Designing a minibinder against a Legionella amidase

The target is a Legionella protein from the family of amidases related to nicotinamidase, or possibly one domain of that protein. The site combines hydrophobic side chains from strands, helices and loops with a neighboring group of charged and polar residues.

Target sequence: MKNNALIIIDFINDLTHPHGKVAKGHELLQKNHVIERVNQSIDHARKNDWLLVFVRVGFSDHYPECLQNSPIFAQLPQKEALKLGTWGTNFLDSLHLKQDDLIITKHRISPFYGTELDLILRTHPIKNVFVSGFSTDMAVQSMVREGHDRGYNMIVIIDACSAHTEENHHASLLSLSRLAQLMHANDLQML

Starting minibinder, 63 residues: SGGIFLDEEELAEEILASLKRDLQEAVDSGSPRDVQEIPDLRKEIVTVQASLDAARAENAARQ

The predicted pose of the binder on its target:
Amino acid sequence: MKNNALIIIDFINDLTHPHGKVAKGHELLQKNHVIERVNQSIDHARKNDWLLVFVRVGFSDHYPECLQNSPIFAQLPQKEALKLGTWGTNFLDSLHLKQDDLIITKHRISPFYGTELDLILRTHPIKNVFVSGFSTDMAVQSMVREGHDRGYNMIVIIDACSAHTEENHHASLLSLSRLAQLMHANDLQML
Amino acid sequence: SGGIFLDEEELAEEILASLKRDLQEAVDSGSPRDVQEIPDLRKEIVTVQASLDAARAENAARQ
């Protein structure tokens, strides 16, 4: 459908792969079969000709985009984590990503801040924004709150999202239920 | 509910079921790693049960 987009946030190696440099949530992803649900959602979006957008966080050589006063970002240069051009900022091999898929690179928690995302959504135009991503309590939450305020109809595919802990994931869903519709990936076929 | 979107009661039920499953798995496992999660799981269950009770009471009041 022309009015629907699926946004897939930050399923990249450094954050979500067992050998990633800052991967604290990979065990929970495996336990809850999150990537299977992400791929189910991707396949649905392709079948129905939705706008499909993959978002990654990453930083250039010498980290000029990286906030040095940020607790979450300040340690990345020393760890050489989330460095663009490395395996760490590649998406997980298990994702149903294709060569010509649209990829947006961000440098903050928000997928909107400093990116072309809003421009692209307006251009189609998109009204309904379906969100899958990592982590539920950071990038996903920021996406939903900002997308809501920008006037998009926000939908979270809750079993295609994950956080560092179940507690952070659930708390985020409770908060986001006030701003977005929540659904399971299996129910996409009922649209 | 027959809808594809979760309401407050359905969300709380989903979270509670997930937590109870995690608690049972930690108890059955007995590993030091899983056992240390048990107190936090129990606290979270109490909190979500309260949210579910409140959602059910609100829905009953709207009947």
């Amino acid at each position: 459908m022309k009015n629907n987009a699926l946004i897939i946030i930050d399923f990249i190696n450094d954050l979500t792969h067992p050998h990633g440099k800052v991967a604290k949530g990979h065990e929970l992803l495996q336990k809850n079969h999150v990537i299977e649900r992400v791929n189910q959602s991707i396949d649905h979006a392709r079948k129905n000709d939705w706008l499909l957008v993959f978002v990654r966080v990453g930083f250039s050589d010498h980290y000029p985009e990286c906030l040095q006063n940020s607790p979450i970002f300040a340690q990345l240069p020393q760890k050489e984590a989330l460095k663009l051009g490395t395996w760490g900022t590649n998406f997980l091999d298990s994702l149903h990503l294709k060569q010509d898929d649209l990829i947006i690179t961000k440098h903050r928690i928000s997928p909107f801040y400093g990116t072309e995302l809003d421009l692209i959504l307006r251009t189609h135009p998109i009204k309904n924004v379906f969100v899958s991503g990592f982590s539920t309590d950071m990038a996903v939450q920021s996406m939903v709150r900002e997308g809501h305020d920008r006037g998009y109809n926000m939908i979270v595919i809750i079993d295609a999202c994950s956080a560092h802990t179940e507690e952070n994931h659930h708390a985020s869903l409770l908060s986001l239920s006030r701003l977005a519709q929540l659904m399971h990936a299996n129910d996409l076929q009922m649209l | 509910s027959g809808g594809i979107f979760l309401d407050e009661e359905e969300l709380a039920e989903e979270i509670l079921a997930s937590l109870k499953r995690d608690l049972q798995e930690a108890v059955d496992s007995g590993s030091p790693r899983d056992v240390q999660e048990i107190p936090d799981l129990r606290k979270e269950i109490v909190t979500v049960q309260a949210s579910l009770d409140a959602a059910r009471a609100e829905n009953a009041a709207r009947q």

At the start, the binder's loop residues Ile4, Phe5 and Leu6 lie along the target's Gln181 to Met183 strand and its neighbors. The binder's first helix rests against target Leu173, Leu174 and His170 and reaches Lys31, while its second helix passes target Glu167. All structures and binding outcomes here come from computation, and none has been measured. Each step mutates the best binder so far, called the reference, and is compared with it.

1. Does F5L+L11R hurt or help predicted binding? It hurts badly. In the reference, binder Phe5 rests on target Ile155, Gln181 and Met183, and binder Leu11 on target Leu173, Leu174 and Leu182. The variant has no reliable pose. A charged arginine among three leucines is a plausible cause, though the aromatic ring is lost at the same time.

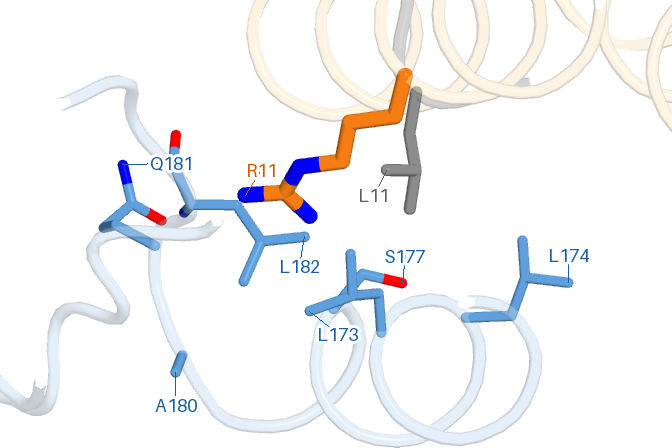
L11R, laid onto the reference pose near target Leu173, Leu174 and Leu182, with the old side chain gray, the new one orange and target residues blue. The close-ups each come from a single predicted structure, whose polar contacts are dashed; the text goes by what most predictions agree on, which may be fewer bonds.

2. Is L6Q+L11F predicted to be better, worse or a tie? Worse. Binder Leu6 normally touches target Met183 and His184 and forms a backbone hydrogen bond with Leu182. The variant cannot be placed with confidence, but glutamine may be too polar for the loop position, and phenylalanine too bulky for the space that binder Leu11 fills.

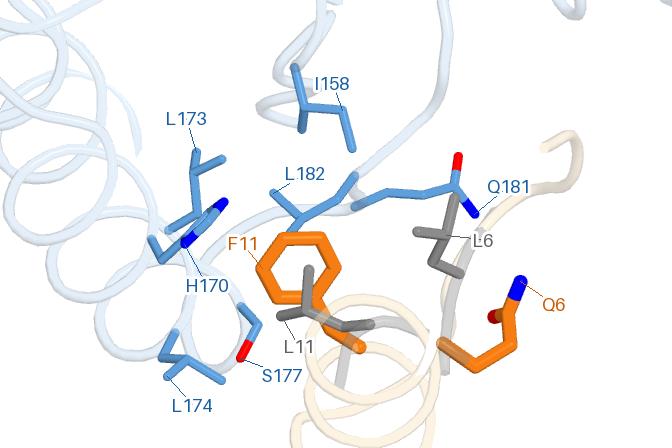
L6Q+L11F near target Ile158, Leu173, Leu174 and Leu182.

3. Should L6S+L11Q+E25K give a better, worse or equivalent binder? A far worse one is predicted, with no dependable pose. Both binder leucines become polar, and Glu25 in the first helix, which forms a salt bridge with target Lys31, reverses its charge. Lost hydrophobic contact and new repulsion could both contribute.

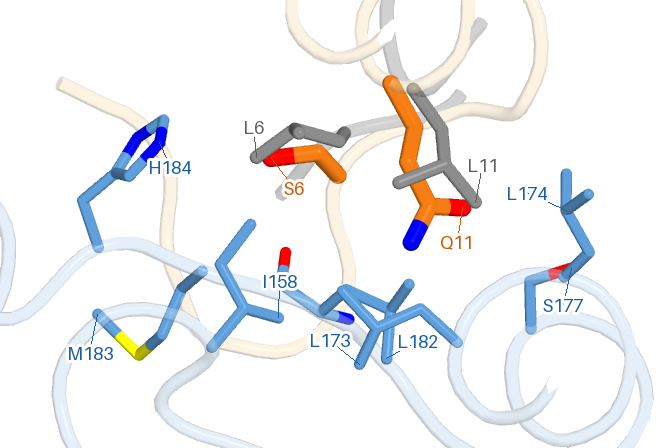
L6S+L11Q, laid onto the reference pose near target Leu173, Leu174, Leu182 and His184.

4. Is predicted binding preserved with F5L+L6G? No, it is greatly reduced, and the binder's placement becomes uncertain. Both mutations shrink side chains that cover the target strand around Met183. Glycine also makes a backbone more flexible, which may unsettle the hydrogen bond to target Leu182.

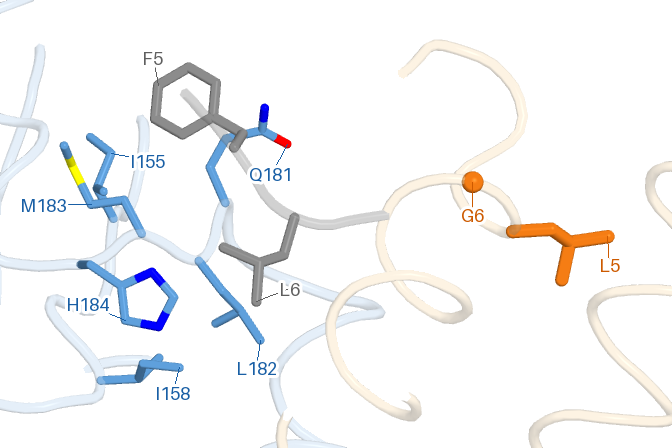
F5L+L6G, laid onto the reference pose near target Ile155, Leu182, Met183 and His184.

5. Does F5I+L11I help or hurt? Neither, by prediction, so the starting design remains the reference. Binder Ile5 keeps target Gln181 and Met183 but loses Ile155, while binder Ile11 keeps target Leu173 and Leu182 but loses Leu174. Binder Leu6 also stops resting on target Met183 and His184. Despite these losses, the branched hydrophobic replacements seem to cover enough of the surface.

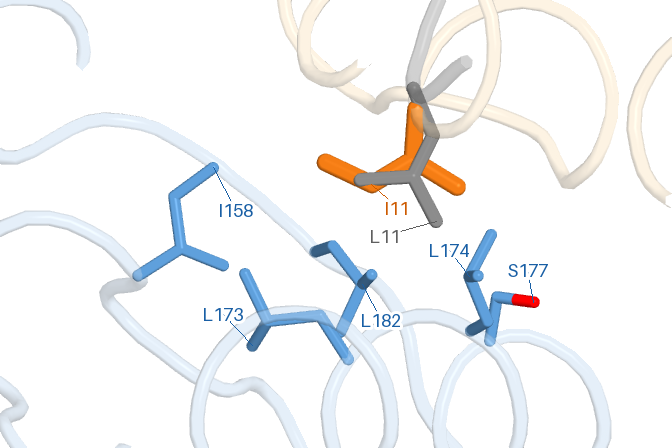
L11I beside target Leu173, Leu174 and Leu182.

6. Does F5L+I15E+L19Q come out better, worse or tied? Far worse in the prediction, without a trustworthy pose. In the reference's first helix, Ile15 lies against target His170 and Leu174, and Leu19 against the same histidine. Charged or polar replacements are costly to shield from water, which may explain the result, although the loop mutation could share the blame.

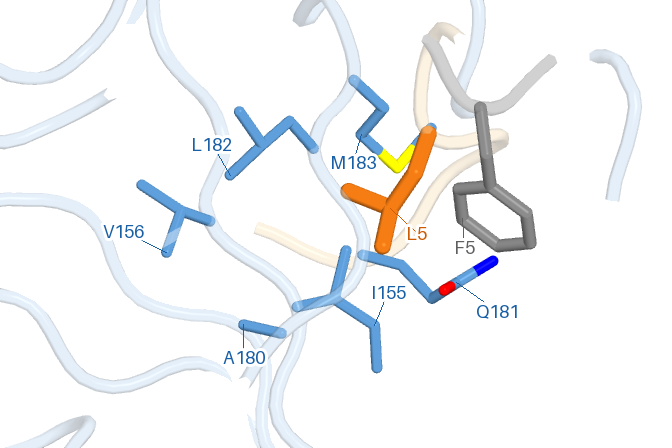
F5L, laid onto the reference pose near target Ile155, Gln181 and Met183.

7. Is F5W+L19F expected to be a better binder, a worse one or equivalent? Equivalent, and it is not kept. Binder Trp5 retains the phenylalanine's partners and reaches target Leu191, while binder Phe19 adds target Glu167 to His170. Binder Leu6 trades target Met183 for Ile158. There appears to be room for larger aromatic groups, but the added contact brings no clear benefit.

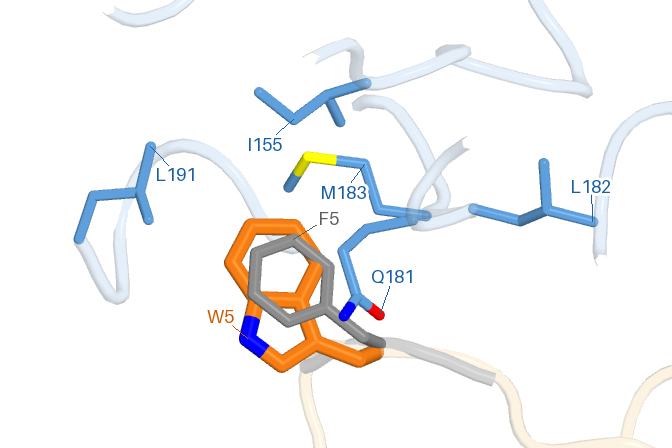
F5W beside target Ile155, Gln181, Met183 and Leu191.

8. Does predicted binding survive I4P+D22E? It survives and improves, making this the new reference. Binder Pro4 stays on target Met190 and Leu191 but leaves Asp187. In the first helix, Asp22 had a salt bridge with target Lys31 and sat near the like charge of Glu166; Glu22 instead simply rests against Glu166. Binder Glu14 now touches target Ile158, and binder Ser18 hydrogen-bonds to target His170. Proline may stiffen the loop usefully, but neither mutation is tested alone.

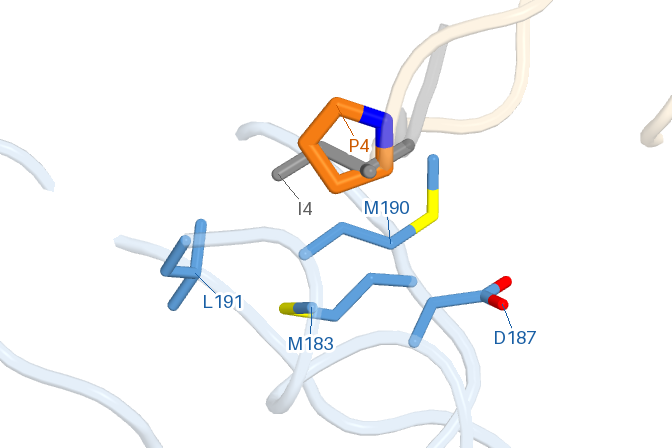
I4P beside target Asp187, Met190 and Leu191.

9. Does P4V+F5W+L11A hurt or help modelled binding? It hurts greatly, and no convincing pose emerges. Alanine is probably too short to reach the three target leucines that binder Leu11 contacts, and valine removes the proline's constraint on the loop. Since tryptophan is tolerated in step 7, suspicion falls mainly on the other two mutations.

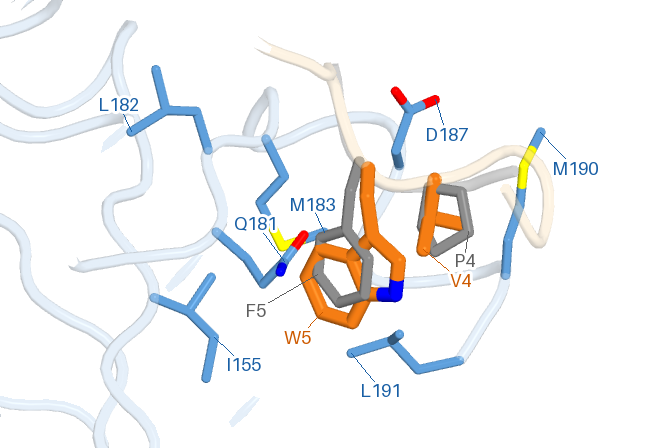
P4V+F5W near target Ile155, Met183, Met190 and Leu191.

10. Better, worse or a tie: what is predicted for G3A+S18E? Better, and both mutations are carried forward. Binder Ala3 only grazes target Met190, as glycine did, and binder Glu18 swaps serine's hydrogen bond to target His170 for a faint contact. Binder Pro4 shifts from target Leu191 to Met183, and binder Glu14 leaves target Ile158. The salt bridge to target Lys31 passes from binder Glu25 to Glu22, which also nears the like charge of target Glu166. These contacts do not readily explain the gain.

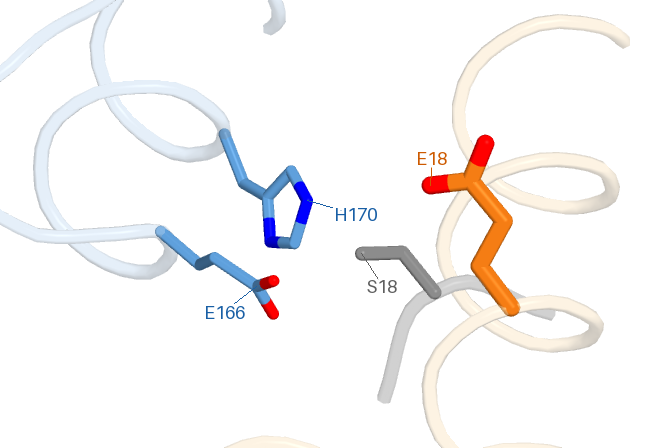
S18E near target Glu166 and His170.

11. Does A3R+L6A+E8T make a better, worse or equivalent binder? A worse one, as computed. Binder Ala6 has no lasting contact, and the backbone hydrogen bond with target Leu182 passes to binder Phe5, which leaves target Ile155 and Gln181 for Ile158 and Leu182. The loop seems to slip by one residue without its leucine. Binder Thr8, in the first helix, gains a hydrogen bond to target Ser177, and binder Arg3 brushes target Asp187, apparently too little to compensate.

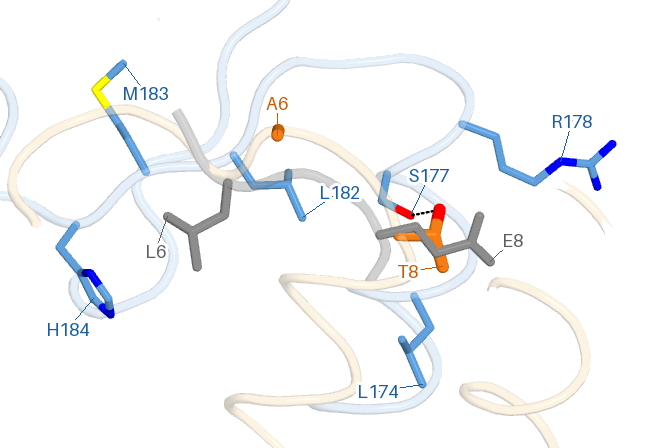
L6A+E8T near target Ser177, Leu182, Met183 and His184.

12. Is binding expected to hold up under L11I+E44K? No, it falls sharply. Binder Ile11 keeps only Leu182 of the three target leucines. In the second helix, Lys44 forms a salt bridge with target Glu167 but gives up Glu44's hydrogen bond to target His170, and binder Glu22 loses its bridge to target Lys31. L11I is part of a tie in step 5, so the charge reversal is suspect, though isoleucine may also fit this reference less well.

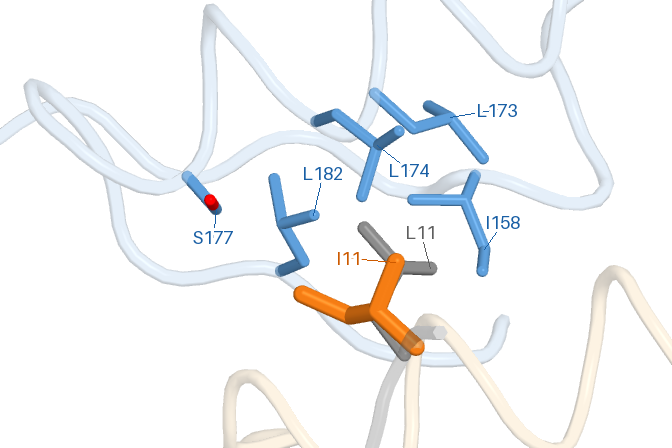
L11I among target Leu173, Leu174 and Leu182.

13. Does D7T+S31D+S51H help or hurt predicted binding? It helps, and all three mutations enter the reference. Binder loop positions 7 and 31 have no stable target contact before or after. In the second helix, His51 settles against target Leu174, which serine hardly reached, while binder Pro4 leaves target Met183. Better coverage of that leucine is a plausible reason, but indirect effects of the loop mutations cannot be excluded.

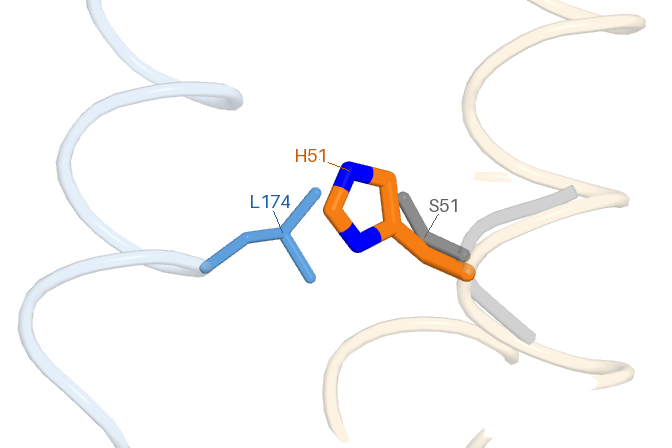
S51H beside target Leu174.

14. Is F5Y+E22M better, worse or level in the prediction? Worse. Binder Tyr5 keeps the same partners as phenylalanine, while binder Met22 lies against target Glu166 and cannot form the salt bridge with Lys31. That loss may matter, but step 8 improves while losing a bridge at this position, so tyrosine's polar hydroxyl could also be responsible.

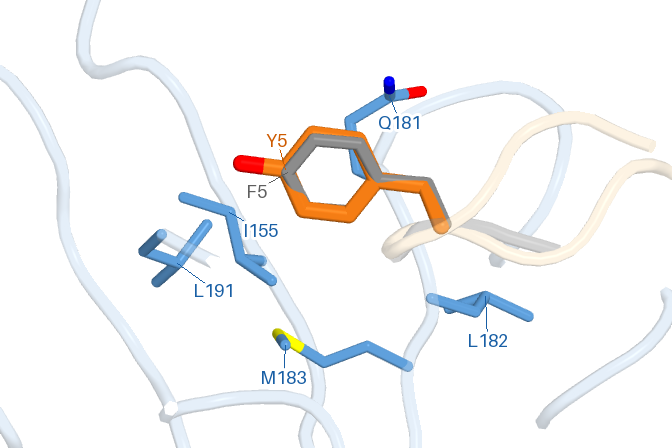
F5Y beside target Ile155, Gln181 and Met183.

15. Should D40S+T47S+A61L bind better, worse or equivalently? Equivalently, by prediction, and the reference stays. All three positions are in the binder's second helix and make no persistent target contact in either design, which fits the lack of change.

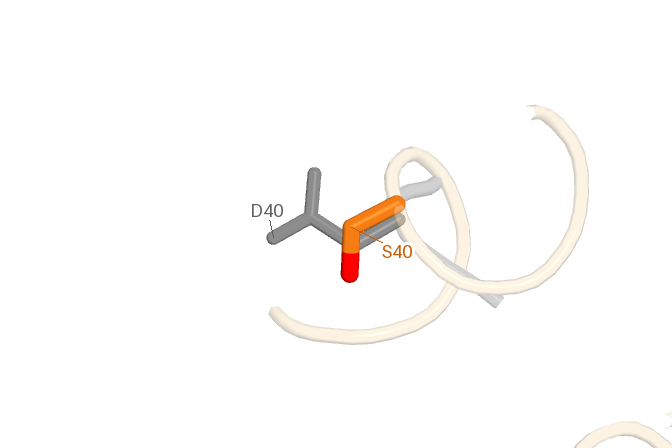
D40S, with no target residue close enough to be drawn.

16. Is modelled binding maintained with P4M+I15N? No, it is much reduced. Binder Met4 adds target Met183 to Met190 and Leu191. Binder Asn15 hydrogen-bonds to target His170 but loses Leu174, and binder Glu44 loses its own bond to that histidine. New contacts from binder Leu19 to target Glu166 and binder Glu25 to target Lys31 do not rescue it. As in step 6, a polar residue seems a poor substitute for Ile15, though the proline is gone too.

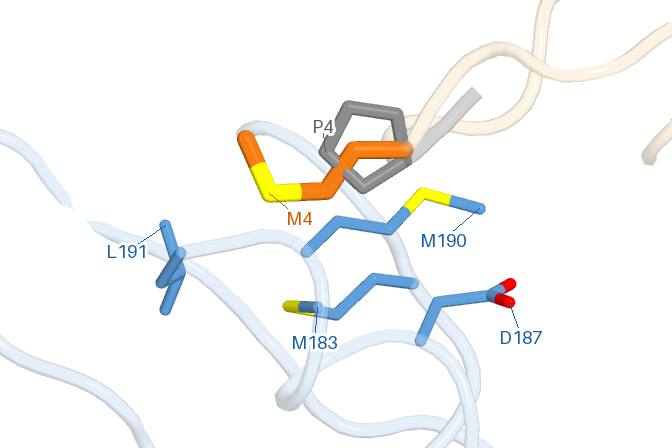
P4M beside target Met183, Met190 and Leu191.

17. Is P4M+E18S expected to hurt or help? It hurts. Binder Met4 touches target Met190 and Leu191 just as proline does. Binder Ser18 removes a like charge near target Glu166 but makes no steady contact. The contacts do not explain the decline; proline's rigidity or glutamate's greater tendency to form a helix might.

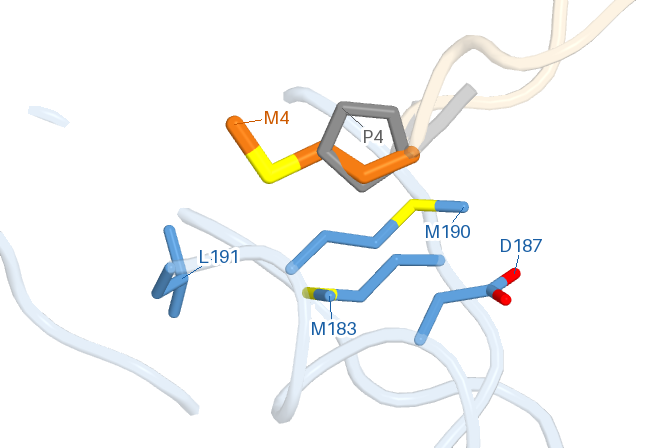
P4M near target Asp187, Met190 and Leu191.

18. Does K43R+A61L+R62D rate as better, worse or a tie? A predicted tie, so it is not adopted. In the second helix, binder Arg43 gains a salt bridge with target Glu167 where lysine had no regular partner, while positions 61 and 62 still make no steady contact. Competition from water often leaves a surface salt bridge worth little, which may be the case here.

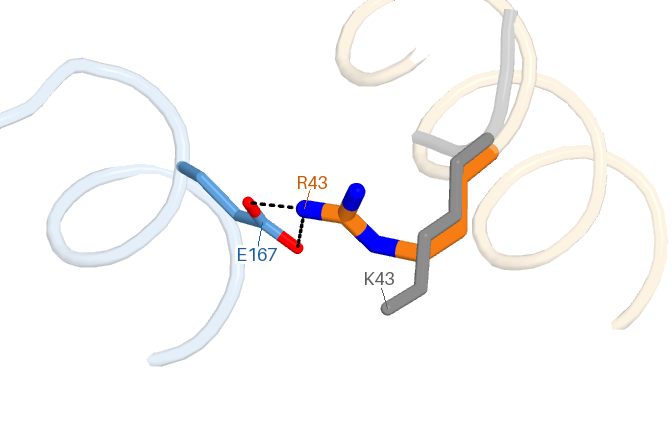
K43R beside target Glu167.

The best design overall is the one from step 13, carrying G3A+I4P+D7T+S18E+D22E+S31D+S51H. It is predicted to bind far better than the start, with a confidently modelled interface.

Final sequence: SGAPFLTEEELAEEILAELKRELQEAVDSGDPRDVQEIPDLRKEIVTVQAHLDAARAENAARQ

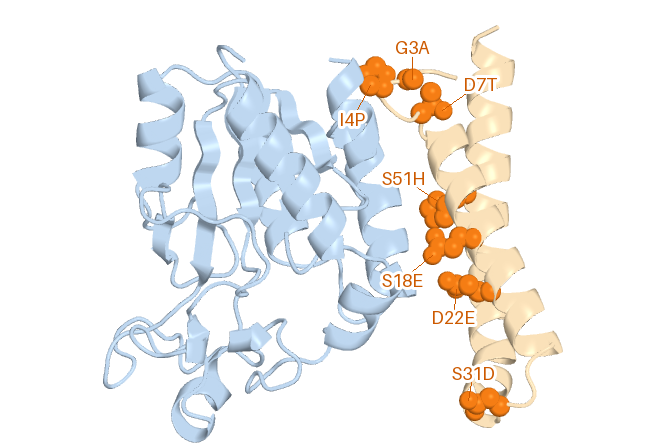
The whole final complex, with the target pale blue, the binder pale orange and the side chains that differ from the start as orange spheres.

For this target, the predictions favor a hydrophobic loop lying along the strand. Binder Phe5 covers target Ile155, Gln181 and Met183, with isoleucine and tryptophan each tolerated in one combination, and binder Leu6 supplies both packing and the backbone bond to target Leu182. They also favor medium-sized aliphatic side chains on the first helix: Leu11 against the target's three leucines, and Ile15 against target His170 and Leu174, with a hydrophobic residue at position 19.

Around this core, the favored design has Ala3 and Pro4 by target Met190, Glu18 in the first helix, Glu22 paired with target Lys31, Glu44 bonded to target His170 and His51 on target Leu174, although none is tested alone. The predictions argue against small or polar residues at binder positions 6 and 11 and polar ones at 15, and give no support to trading existing contacts for a salt bridge with target Glu167.